Designing an antibody against a bacterial plasmid stabilization protein

How does an antibody grip a mostly helical surface where hydrophobic side chains lie among charges of both signs? Covering the hydrophobic groups is favourable, but taking water from their charged neighbours is costly unless the binder supplies new partners. That is the problem posed by this site on a bacterial plasmid stabilization protein.

Target sequence: MTRRTRRATKDLEQLPDVLLAKAEALIERLQTEPALGKKLKGRLEGKRSLRLGRTHRIIYCVDPLVVLTIVPRKDAYR

Starting antibody Fv: VH: QVQLVQSGAEVKKPGASVKVSCKAFGYTFTHFDLHWVRQAPGQGLEWVGWIRPANGNTNYAQKFQGRVTMTRDTSISTAYMELSRLRSDDTAVYYCARDNKLLKEFGIWGQGTMVTVSS VL: DIQMTQSPSSVSASVGDRVTIACRASESISSYLNWYQQRPGKAPQLLIYAADLLKSGVPSRFSGSGSGTDFTLTINSLQPEDFATYYCQQGYSSTWTFGGGTKLEIK

Here is the predicted structure of the unmutated complex.
């Protein structure tokens, strides 16, 4: 089971059902494909971004693999 | 909007079976697991088991193994719980509740179905 | 099965009081502990998930704490509508279990 921050858990609770179901599938894939998301730069160095539908991003790190937040795409690099 | 609607109250004799239905509205039925939880009059909540509508897989509490069968019909977004060889101590309100697989909590509950088992 | 033990089984308190309800798991459940409120004749309603996260729309006077085996639900400034029975529930193992419940009576 992929580790999640408390913030990520709260973000999941607030998702619409369709995005929550997609997030479940993507987070499970990270266990075998941790590099699936795009590598981030700058102050987000060491983090990755994975698309969640059209409107959101899953922000996570590897080593260890941890889901950090799920945010609207407009907020993903703040 | 999102809701679970259960079948009406049942009165049964010991030794009979009962089948309770739970119809899902407002979401994609196969995306979430459904659990059954019962509550005898004046007593606490007791987990019976779950079904995964996408594939029909089930998991039952040990106490109910061999007496409970959970099924679903995805064409009408409906789950069923059948309990056989009823006893008077099976008298309870039976709830269905939706689990989201990541959060492992019951945010959506049906209204409950009273099952009375009496001689 | 993981056994969930709630205490007290009932508590009487006045409006405005702070009430704390305890829940103990027979083995570690990490933070996979939920709290429900059940009013008479109604289905349970989720208050707290993941040990201490407030469900959207639940008043902030409710809070949860703990991890591992020992958990608490706290109601700050008790209101008349808080008369209900409270249940903890673990979703950690493959078989889910509830605590025995705590009936909160308003004096």
């Amino acid at each position: 089971m992929t580790r999640r921050t408390r913030r990520a858990t709260k973000d999941l609770e607030q998702l619409p059902d369709v995005l929550l179901a997609k997030a479940e599938a993507l987070i499970e894939r990270l266990q075998t494909e941790p590099a699936l998301g795009k590598k981030l730069k700058g102050r987000l160095e060491g983090k990755r971004s994975l698309r969640l539908g059209r409107t959101h991003r899953i922000i996570y790190c590897v080593d260890p693999l941890v889901v950090l937040t799920i945010v609207p795409r407009k907020d993903a690099y703040r | 909007q999102v809701q679970l609607v259960q079948s009406g109250a049942e009165v049964k004799k010991p030794g009979a079976s009962v089948k309770v239905s739970c119809k899902a509205f407002g979401y994609t039925f196969t995306h979430f697991d459904l659990h059954w939880v019962r509550q005898a009059p004046g007593q606490g909540l007791e987990w019976v088991g779950w079904i995964r509508p996408a594939n029909g897989n089930t998991n039952y509490a040990q106490k109910f193994q061999g007496r409970v069968t959970m099924t679903r019909d995805t064409s009408i977004s409906t789950a069923y719980m059948e309990l056989s060889r009823l006893r008077s101590d099976d008298t309870a309100v039976y709830y269905c509740a939706r689990d989201n697989k990541l959060l492992k909590e019951f945010g959506i509950w049906g209204q409950g179905t009273m099952v009375t088992v009496s001689s | 099965d993981i056994q969930m033990t709630q205490s007290p089984s009932s508590v009487s308190a006045s409006v405005g009081d702070r009430v704390t309800i305890a829940c103990r798991a027979s083995e570690s459940i990490s933070s996979y502990l939920n709290w429900y409120q059940q009013r008479p004749g109604k289905a349970p309603q989720l208050l707290i998930y993941a040990a201490d996260l407030l469900k959207s729309g639940v008043p902030s006077r409710f809070s949860g704490s703990g991890s591992g085996t020992d958990f608490t639900l706290t109601i700050n400034s008790l209101q008349p509508e808080d008369f209900a029975t409270y249940y903890c529930q673990q979703g950690y193992s493959s078989t889910w279990t509830f605590g025995g419940g705590t009936k909160l009576e308003i004096k």

All structures and outcomes here come from computation, and none from experiment. HC and LC mark the antibody's heavy and light chains, and residues without either prefix belong to the target. Numbering runs sequentially along each chain rather than following an antibody scheme.

At the start, HC L102 and HC L103 in CDR-H3 lie against target L12, while HC F32 covers D17 and L20. Salt bridges join HC R98 to D17, LC D52 to R6 and LC K55 to E13. Each round mutates the working design, the best so far, and is judged against it.

Round 1. Would HC H31D, HC N100S and LC L53F make this antibody worse at binding, or better?

Prediction: Far worse. Beforehand, HC H31 rests on A21, HC N100 on L20, and LC L53 on R6, T9 and K10. The mutant cannot be placed reliably on the target, so there are no new contacts to explain the loss. The starting design stays.

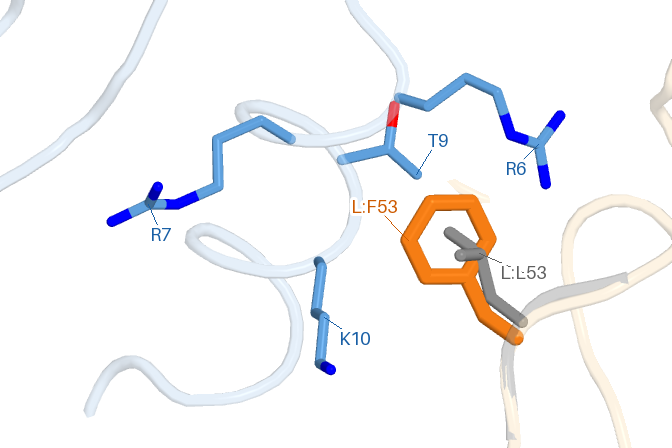
LC L53F overlaid on the earlier pose near target R6, T9 and K10, with the old side chain gray, the new one orange and target residues blue. Only one of the repeated predictions is pictured each time, with dashes for its possible hydrogen bonds; the text counts only contacts that most of the models share.

Round 2. Do HC K101Y, LC Y32F and LC D52W favour binding or disfavour it?

Prediction: They strongly disfavour it, and are dropped. HC K101 starts against E24, LC Y32 grazes M1, and LC D52 pairs with R6. No dependable complex emerges afterwards. Trading a salt-bridging aspartate for bulky tryptophan is a plausible cause, though not an isolated one.

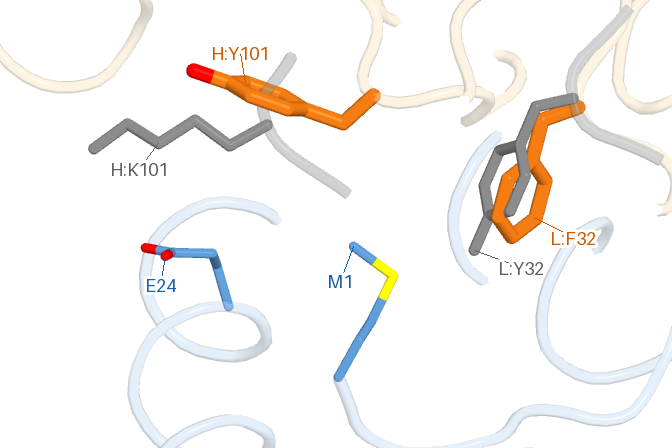
HC K101Y and LC Y32F overlaid on the earlier pose, with target M1 and E24.

Round 3. Can you tell whether HC N100S alone damages the interface?

Prediction: No, it likely benefits binding. Asparagine leans on L20, whereas serine only brushes it, and HC L102 now settles against L20. The smaller residue may let the loop bring two hydrophobic side chains together. HC N100S enters the working design.

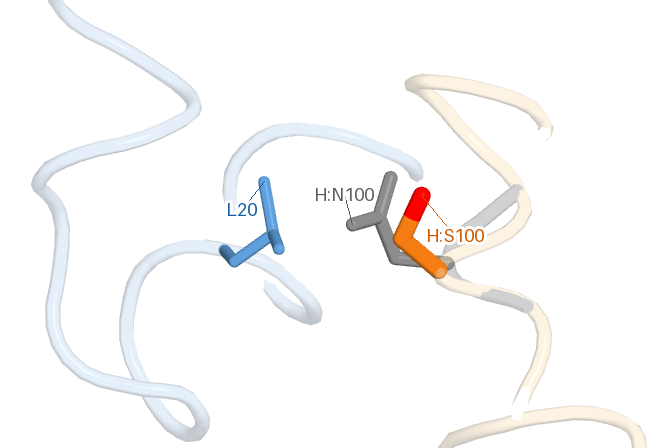
HC N100S beside target L20.

Round 4. Frankly, are HC D99S, HC L102M and HC E105R bad news for binding?

Prediction: No, good news: modelled binding rises, and all three are kept. HC 99 has no stable contact before or after. HC E105 has none either, but arginine there forms a salt bridge with E13. HC L102 touches R4, L12, L20, A23 and E24; methionine instead lies along E24 and I27, keeping the backbone hydrogen bond to R4 and adding one to E24.

Nearby, HC S100 gains a hydrogen bond to E24, and HC K101 exchanges its salt bridge with E24 for a backbone hydrogen bond. LC L53 lets go of T9, and LC S56 loses its bond to E13. A less acidic loop plausibly suits these two target glutamates, but the credit belongs to the set.

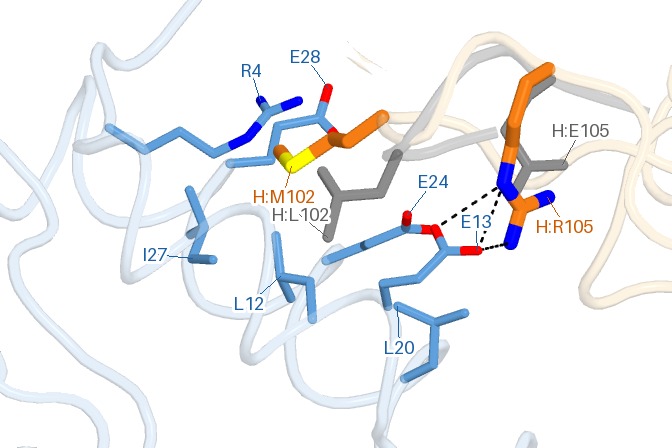
HC L102M and HC E105R among target R4, E13, E24 and I27.

Round 5. Hypothetically, would HC M102N make binding worse or better?

Prediction: Far worse, so methionine stays. With asparagine replacing the side chain that covers E24 and I27, the antibody finds no convincing placement. This single mutation isolates the position: a residue both short and polar probably cannot reach I27 or repay the cost of shedding water.

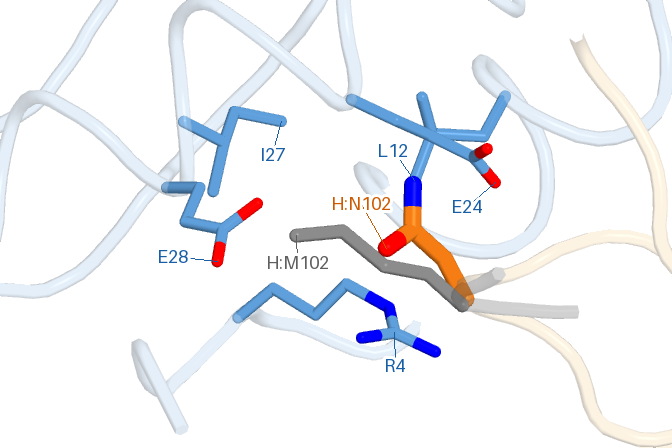
HC M102N overlaid on the earlier pose, with target R4, E24 and I27.

Round 6. Do HC H31A, HC K101R and HC R105K favour binding or disfavour it?

Prediction: They disfavour it, and are set aside. HC R101 preserves the backbone bond to E24, but HC A31 scarcely reaches A21, and HC K105 loses the salt bridge to E13. New contacts from HC F32 to A21, HC M102 to E28 and LC L53 to T9 apparently do not compensate. Keeping a charge need not keep its pairing.

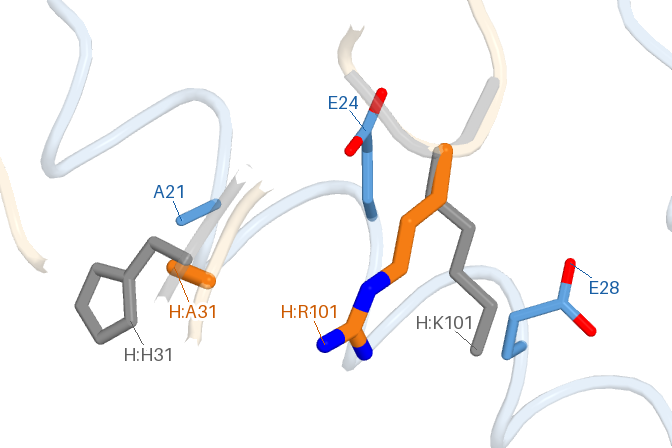
HC K101R and HC H31A with target A21, E24 and E28.

Round 7. Would you say that HC H31S, HC M102F and HC R105P damage the interface?

Prediction: Yes, binding likely suffers greatly, and none is kept. The original residues engage A21, R4, E24, I27 and E13; the mutant has no trustworthy bound arrangement. Proline removes a charge and constrains the backbone, and phenylalanine may fit poorly where methionine bends, but their effects cannot be separated.

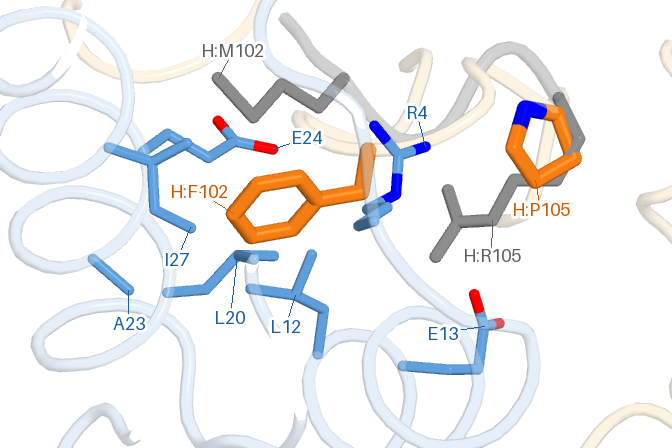
HC M102F and HC R105P overlaid on the earlier pose, with target E13, E24 and I27.

Round 8. Plainly put, are HC H31S, HC M102L and LC T95S bad news?

Prediction: Yes, computed binding suffers, and the working design stands. HC L102 keeps methionine's partners, LC 95 remains without a steady contact, and LC L53 gains K10. HC S31 largely loses A21, as alanine does in round 6. That repetition suggests A21 matters, although a subtler cost from leucine is possible.

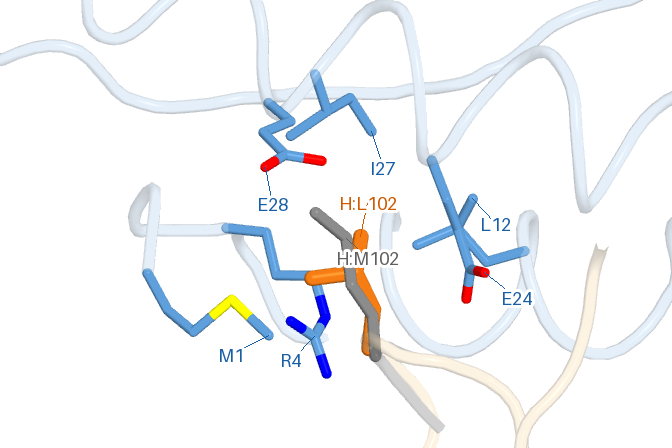
HC M102L among target R4, L12, E24 and I27.

Round 9. Suppose we make HC M102Q, HC K104L and HC R105L: is binding worse or better?

Prediction: Neither, and they are not adopted. HC Q102 loses I27 but keeps both backbone bonds, touches M1 and adds a hydrogen bond to R4. HC L104 lies against M1, which lysine only skims. HC L105 gives up the E13 salt bridge, while LC Y49 gains a hydrogen bond to E13 and LC L53 picks up T9 and K10. Gains may offset losses. Glutamine's resemblance to methionine in length could explain why it is tolerated here when asparagine is not.

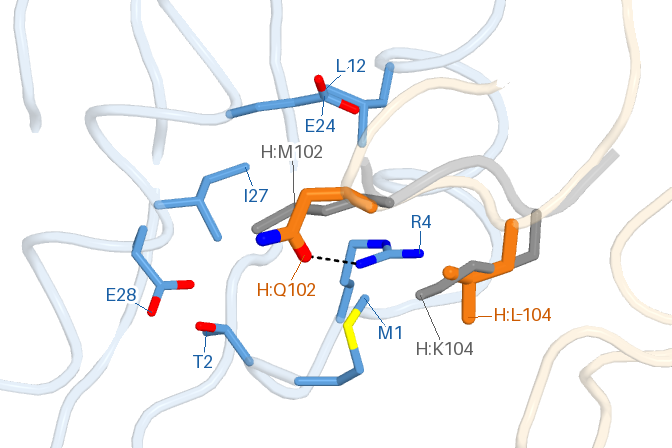
HC M102Q and HC K104L with target M1, R4, E24 and I27.

Round 10. Do HC S100N, HC L103Y and LC L53Y work for binding or against it?

Prediction: Heavily against it, and they are discarded. The antibody docks differently. HC 100 moves from E24 to E13, and LC 53 from R6 to M1, R3 and R4. HC 103 abandons L12, E13 and L20 for M1 and a hydrogen bond to R4. Tyrosine may be too large for that leucine's patch, though the set also reverses the helpful mutation of round 3.

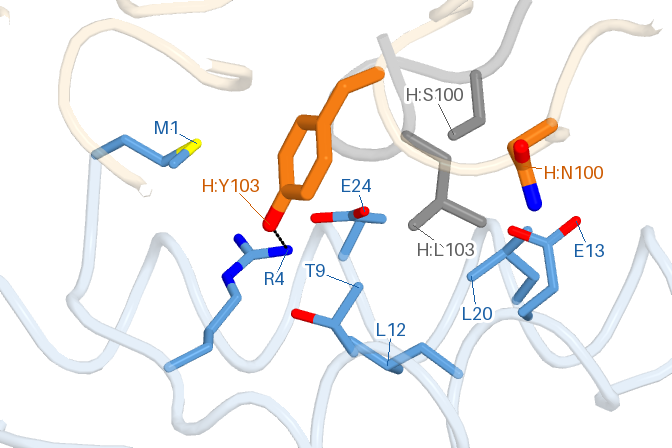
HC L103Y and HC S100N with target M1, R4, L12, E13, L20 and E24.

Round 11. Can you tell whether HC R98S, HC S100T and LC L53I harm the interface?

Prediction: Yes, binding likely suffers severely, so we keep none. The old residues hold D17, E24 and R6 respectively, and the mutant's position is too uncertain to read. Serine cannot replace arginine's salt bridge to D17, a reasonable suspect, but the two beta-branched newcomers may also contribute.

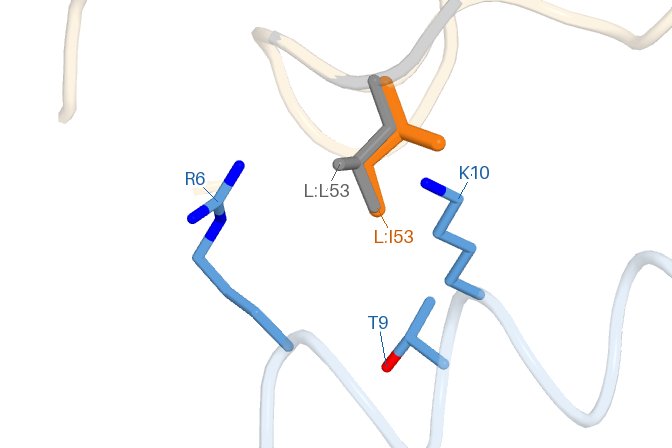
LC L53I overlaid on the earlier pose, with target R6, T9 and K10.

Round 12. Honestly, do HC H31D, HC S100T and LC L53F spell trouble?

Prediction: Yes, expected binding falls steeply, and the set is rejected. HC D31 still meets A21, and LC F53 extends from R6 to T9 and K10. HC T100 rests on L20 in place of serine's hydrogen bond to E24. Together with round 3, this suggests that HC 100 has little room to spare, though threonine is never tested alone.

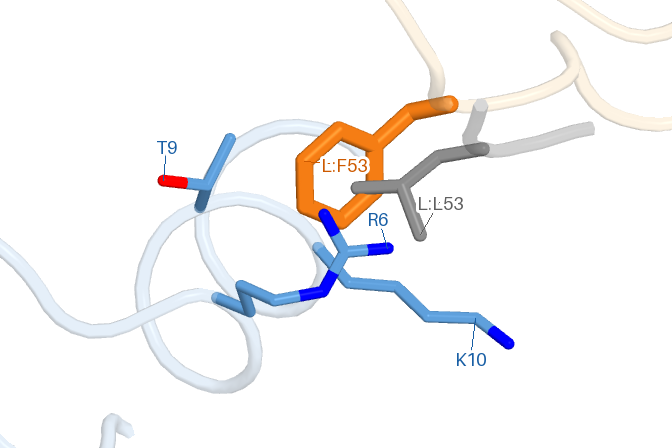
LC L53F beside target R6, T9 and K10.

Round 13. Would HC L34I, HC K104R and LC Y32E make binding worse or better?

Prediction: Better, and all three join the working design. The contacts explain little. HC 34 has no steady target partner either way, HC 104 loses its faint touch on M1, and LC 32 still only grazes R4. LC L53 does gain K10. Glutamate near the positive R4 might help at a distance, but that is conjecture.

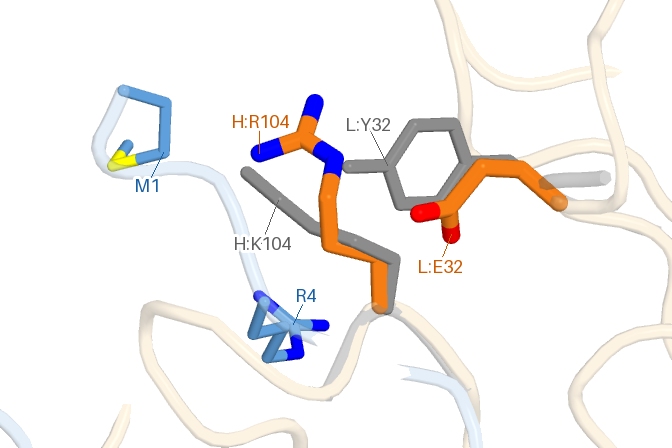
LC Y32E and HC K104R with target M1 and R4.

Round 14. Do HC L103W, HC R105S and LC E32Q favour binding or disfavour it?

Prediction: They sharply disfavour it, and are left behind. HC L103 normally nestles among L12, E13 and L20, HC R105 pairs with E13, and LC E32 skims R4. The mutant yields no credible docking. As in round 10, a large ring at HC 103 may crowd the patch, here with a salt bridge removed too.

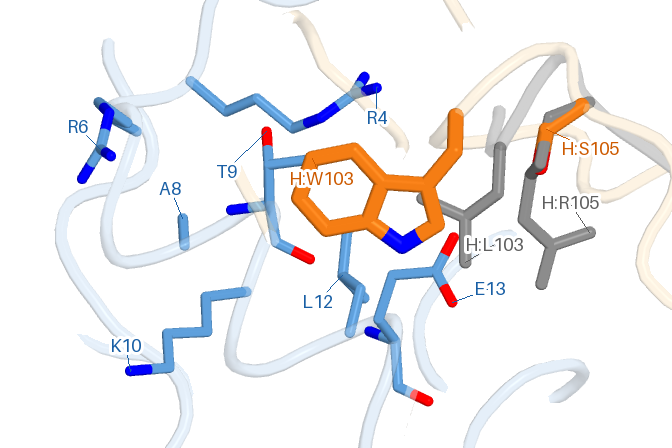
HC L103W and HC R105S overlaid on the earlier pose, with target T9, L12 and E13.

Round 15. Would you expect HC H31D, HC N57E and LC S31D to damage the interface?

Prediction: No, binding likely holds, and the working design is unchanged. HC D31 maintains the A21 contact, and HC 57 stays unengaged. LC 31, previously without a partner, forms a salt bridge with R6, yet the set gains nothing overall. Perhaps the pairing only repays lost hydration. HC H31D now looks an unlikely sole cause for rounds 1 and 12.

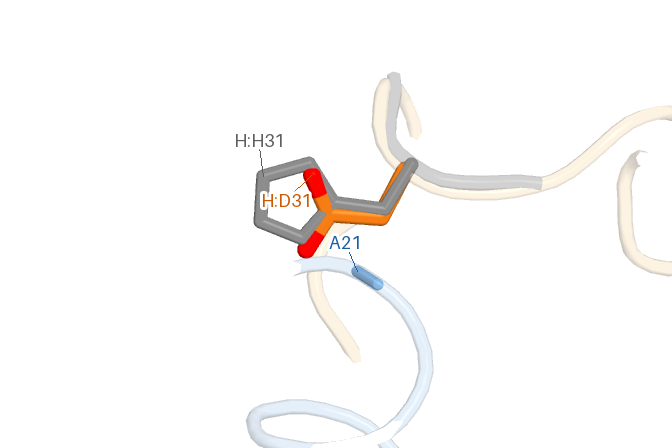
HC H31D beside target A21.

Round 16. Candidly, are HC Y27L, HC F32V and LC D52N bad news for binding?

Prediction: Yes, modelled binding suffers badly, and none is retained. HC L27 meets D17 more fully than tyrosine does, but HC V32 loses the ring's hold on D17 and L20. LC N52 reduces the R6 salt bridge to a hydrogen bond, and LC L53 swaps K10 for T9. Lost aromatic cover and lost charge pairing could both contribute.

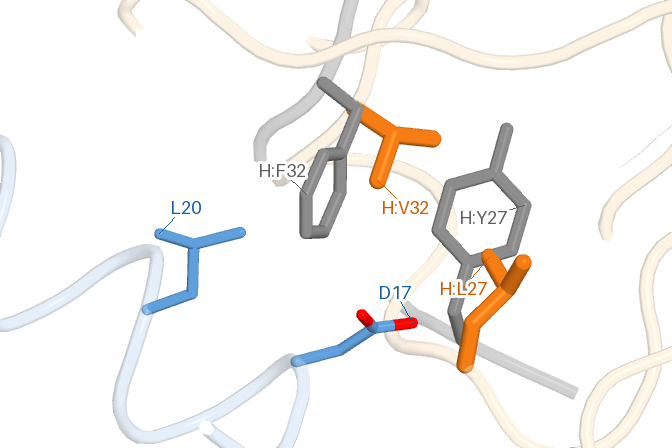
HC F32V and HC Y27L with target D17 and L20.

Round 17. Hypothetically, would HC K101S, LC Y49T and LC L53Y leave binding worse or better?

Prediction: Neither, so they are not carried forward. HC S101 keeps the backbone bond to E24 and adds a side-chain one. LC T49 retains E13 but loses T9. LC Y53 keeps K10, leaves R6 for E13 and hydrogen-bonds to Q14, while LC S31 bonds to R6. This region seems able to exchange partners at little net cost.

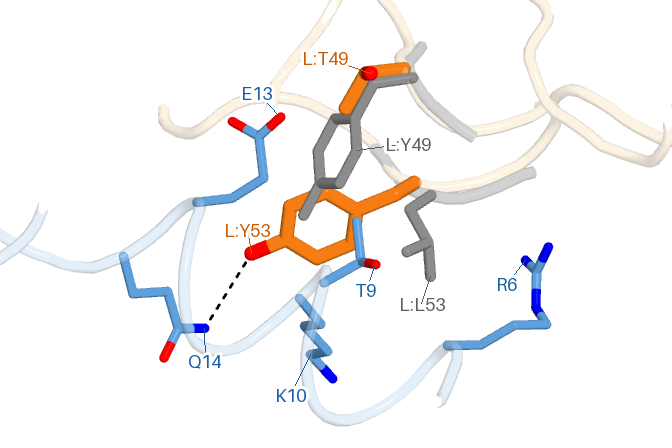
LC L53Y and LC Y49T with target R6, T9, K10, E13 and Q14.

The best design overall comes from round 13 and is predicted to bind far better than the start, with a confidently modelled interface. It carries HC L34I, HC D99S, HC N100S, HC L102M, HC K104R, HC E105R and LC Y32E.

Final sequence: VH: QVQLVQSGAEVKKPGASVKVSCKAFGYTFTHFDIHWVRQAPGQGLEWVGWIRPANGNTNYAQKFQGRVTMTRDTSISTAYMELSRLRSDDTAVYYCARSSKMLRRFGIWGQGTMVTVSS VL: DIQMTQSPSSVSASVGDRVTIACRASESISSELNWYQQRPGKAPQLLIYAADLLKSGVPSRFSGSGSGTDFTLTINSLQPEDFATYYCQQGYSSTWTFGGGTKLEIK

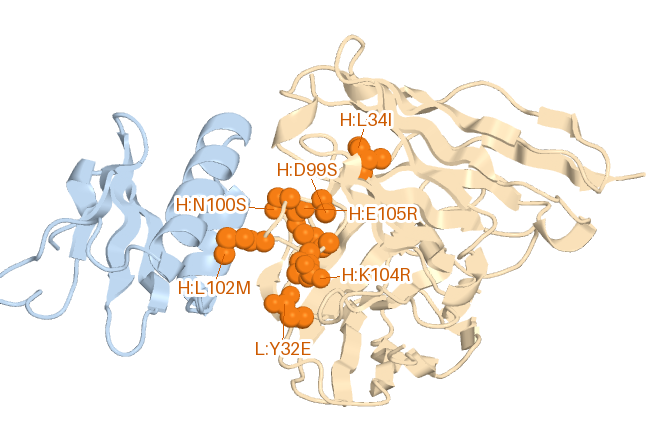
The whole final complex, with the target pale blue, the antibody pale orange and side chains that differ from the start as orange spheres.

What, then, does this target want? The predictions favour a CDR-H3 that combines hydrophobic contact with partners for the target's acids. That means small serine at HC 100 and the backbone of HC 101 and HC 102 bonding to E24, a long flexible side chain such as methionine at HC 102, and leucine at HC 103 against L12 and L20. Arginines at HC 98 and HC 105 pair with D17 and E13, though the latter can go when other contacts are gained. Around this centre, the predictions favour phenylalanine at HC 32, a residue at HC 31 that reaches A21, and aspartate at LC 52 facing R6. HC 101, HC 104, LC 49 and LC 53 accept alternatives in some combinations.

The predictions argue most directly against asparagine at HC 100 or HC 102. With less certainty, because the mutations come in groups, they also discourage threonine at HC 100, aromatic rings at HC 102 or HC 103, proline at HC 105, very small residues at HC 31, a smaller residue at HC 32, and removing the charges that face D17 and R6.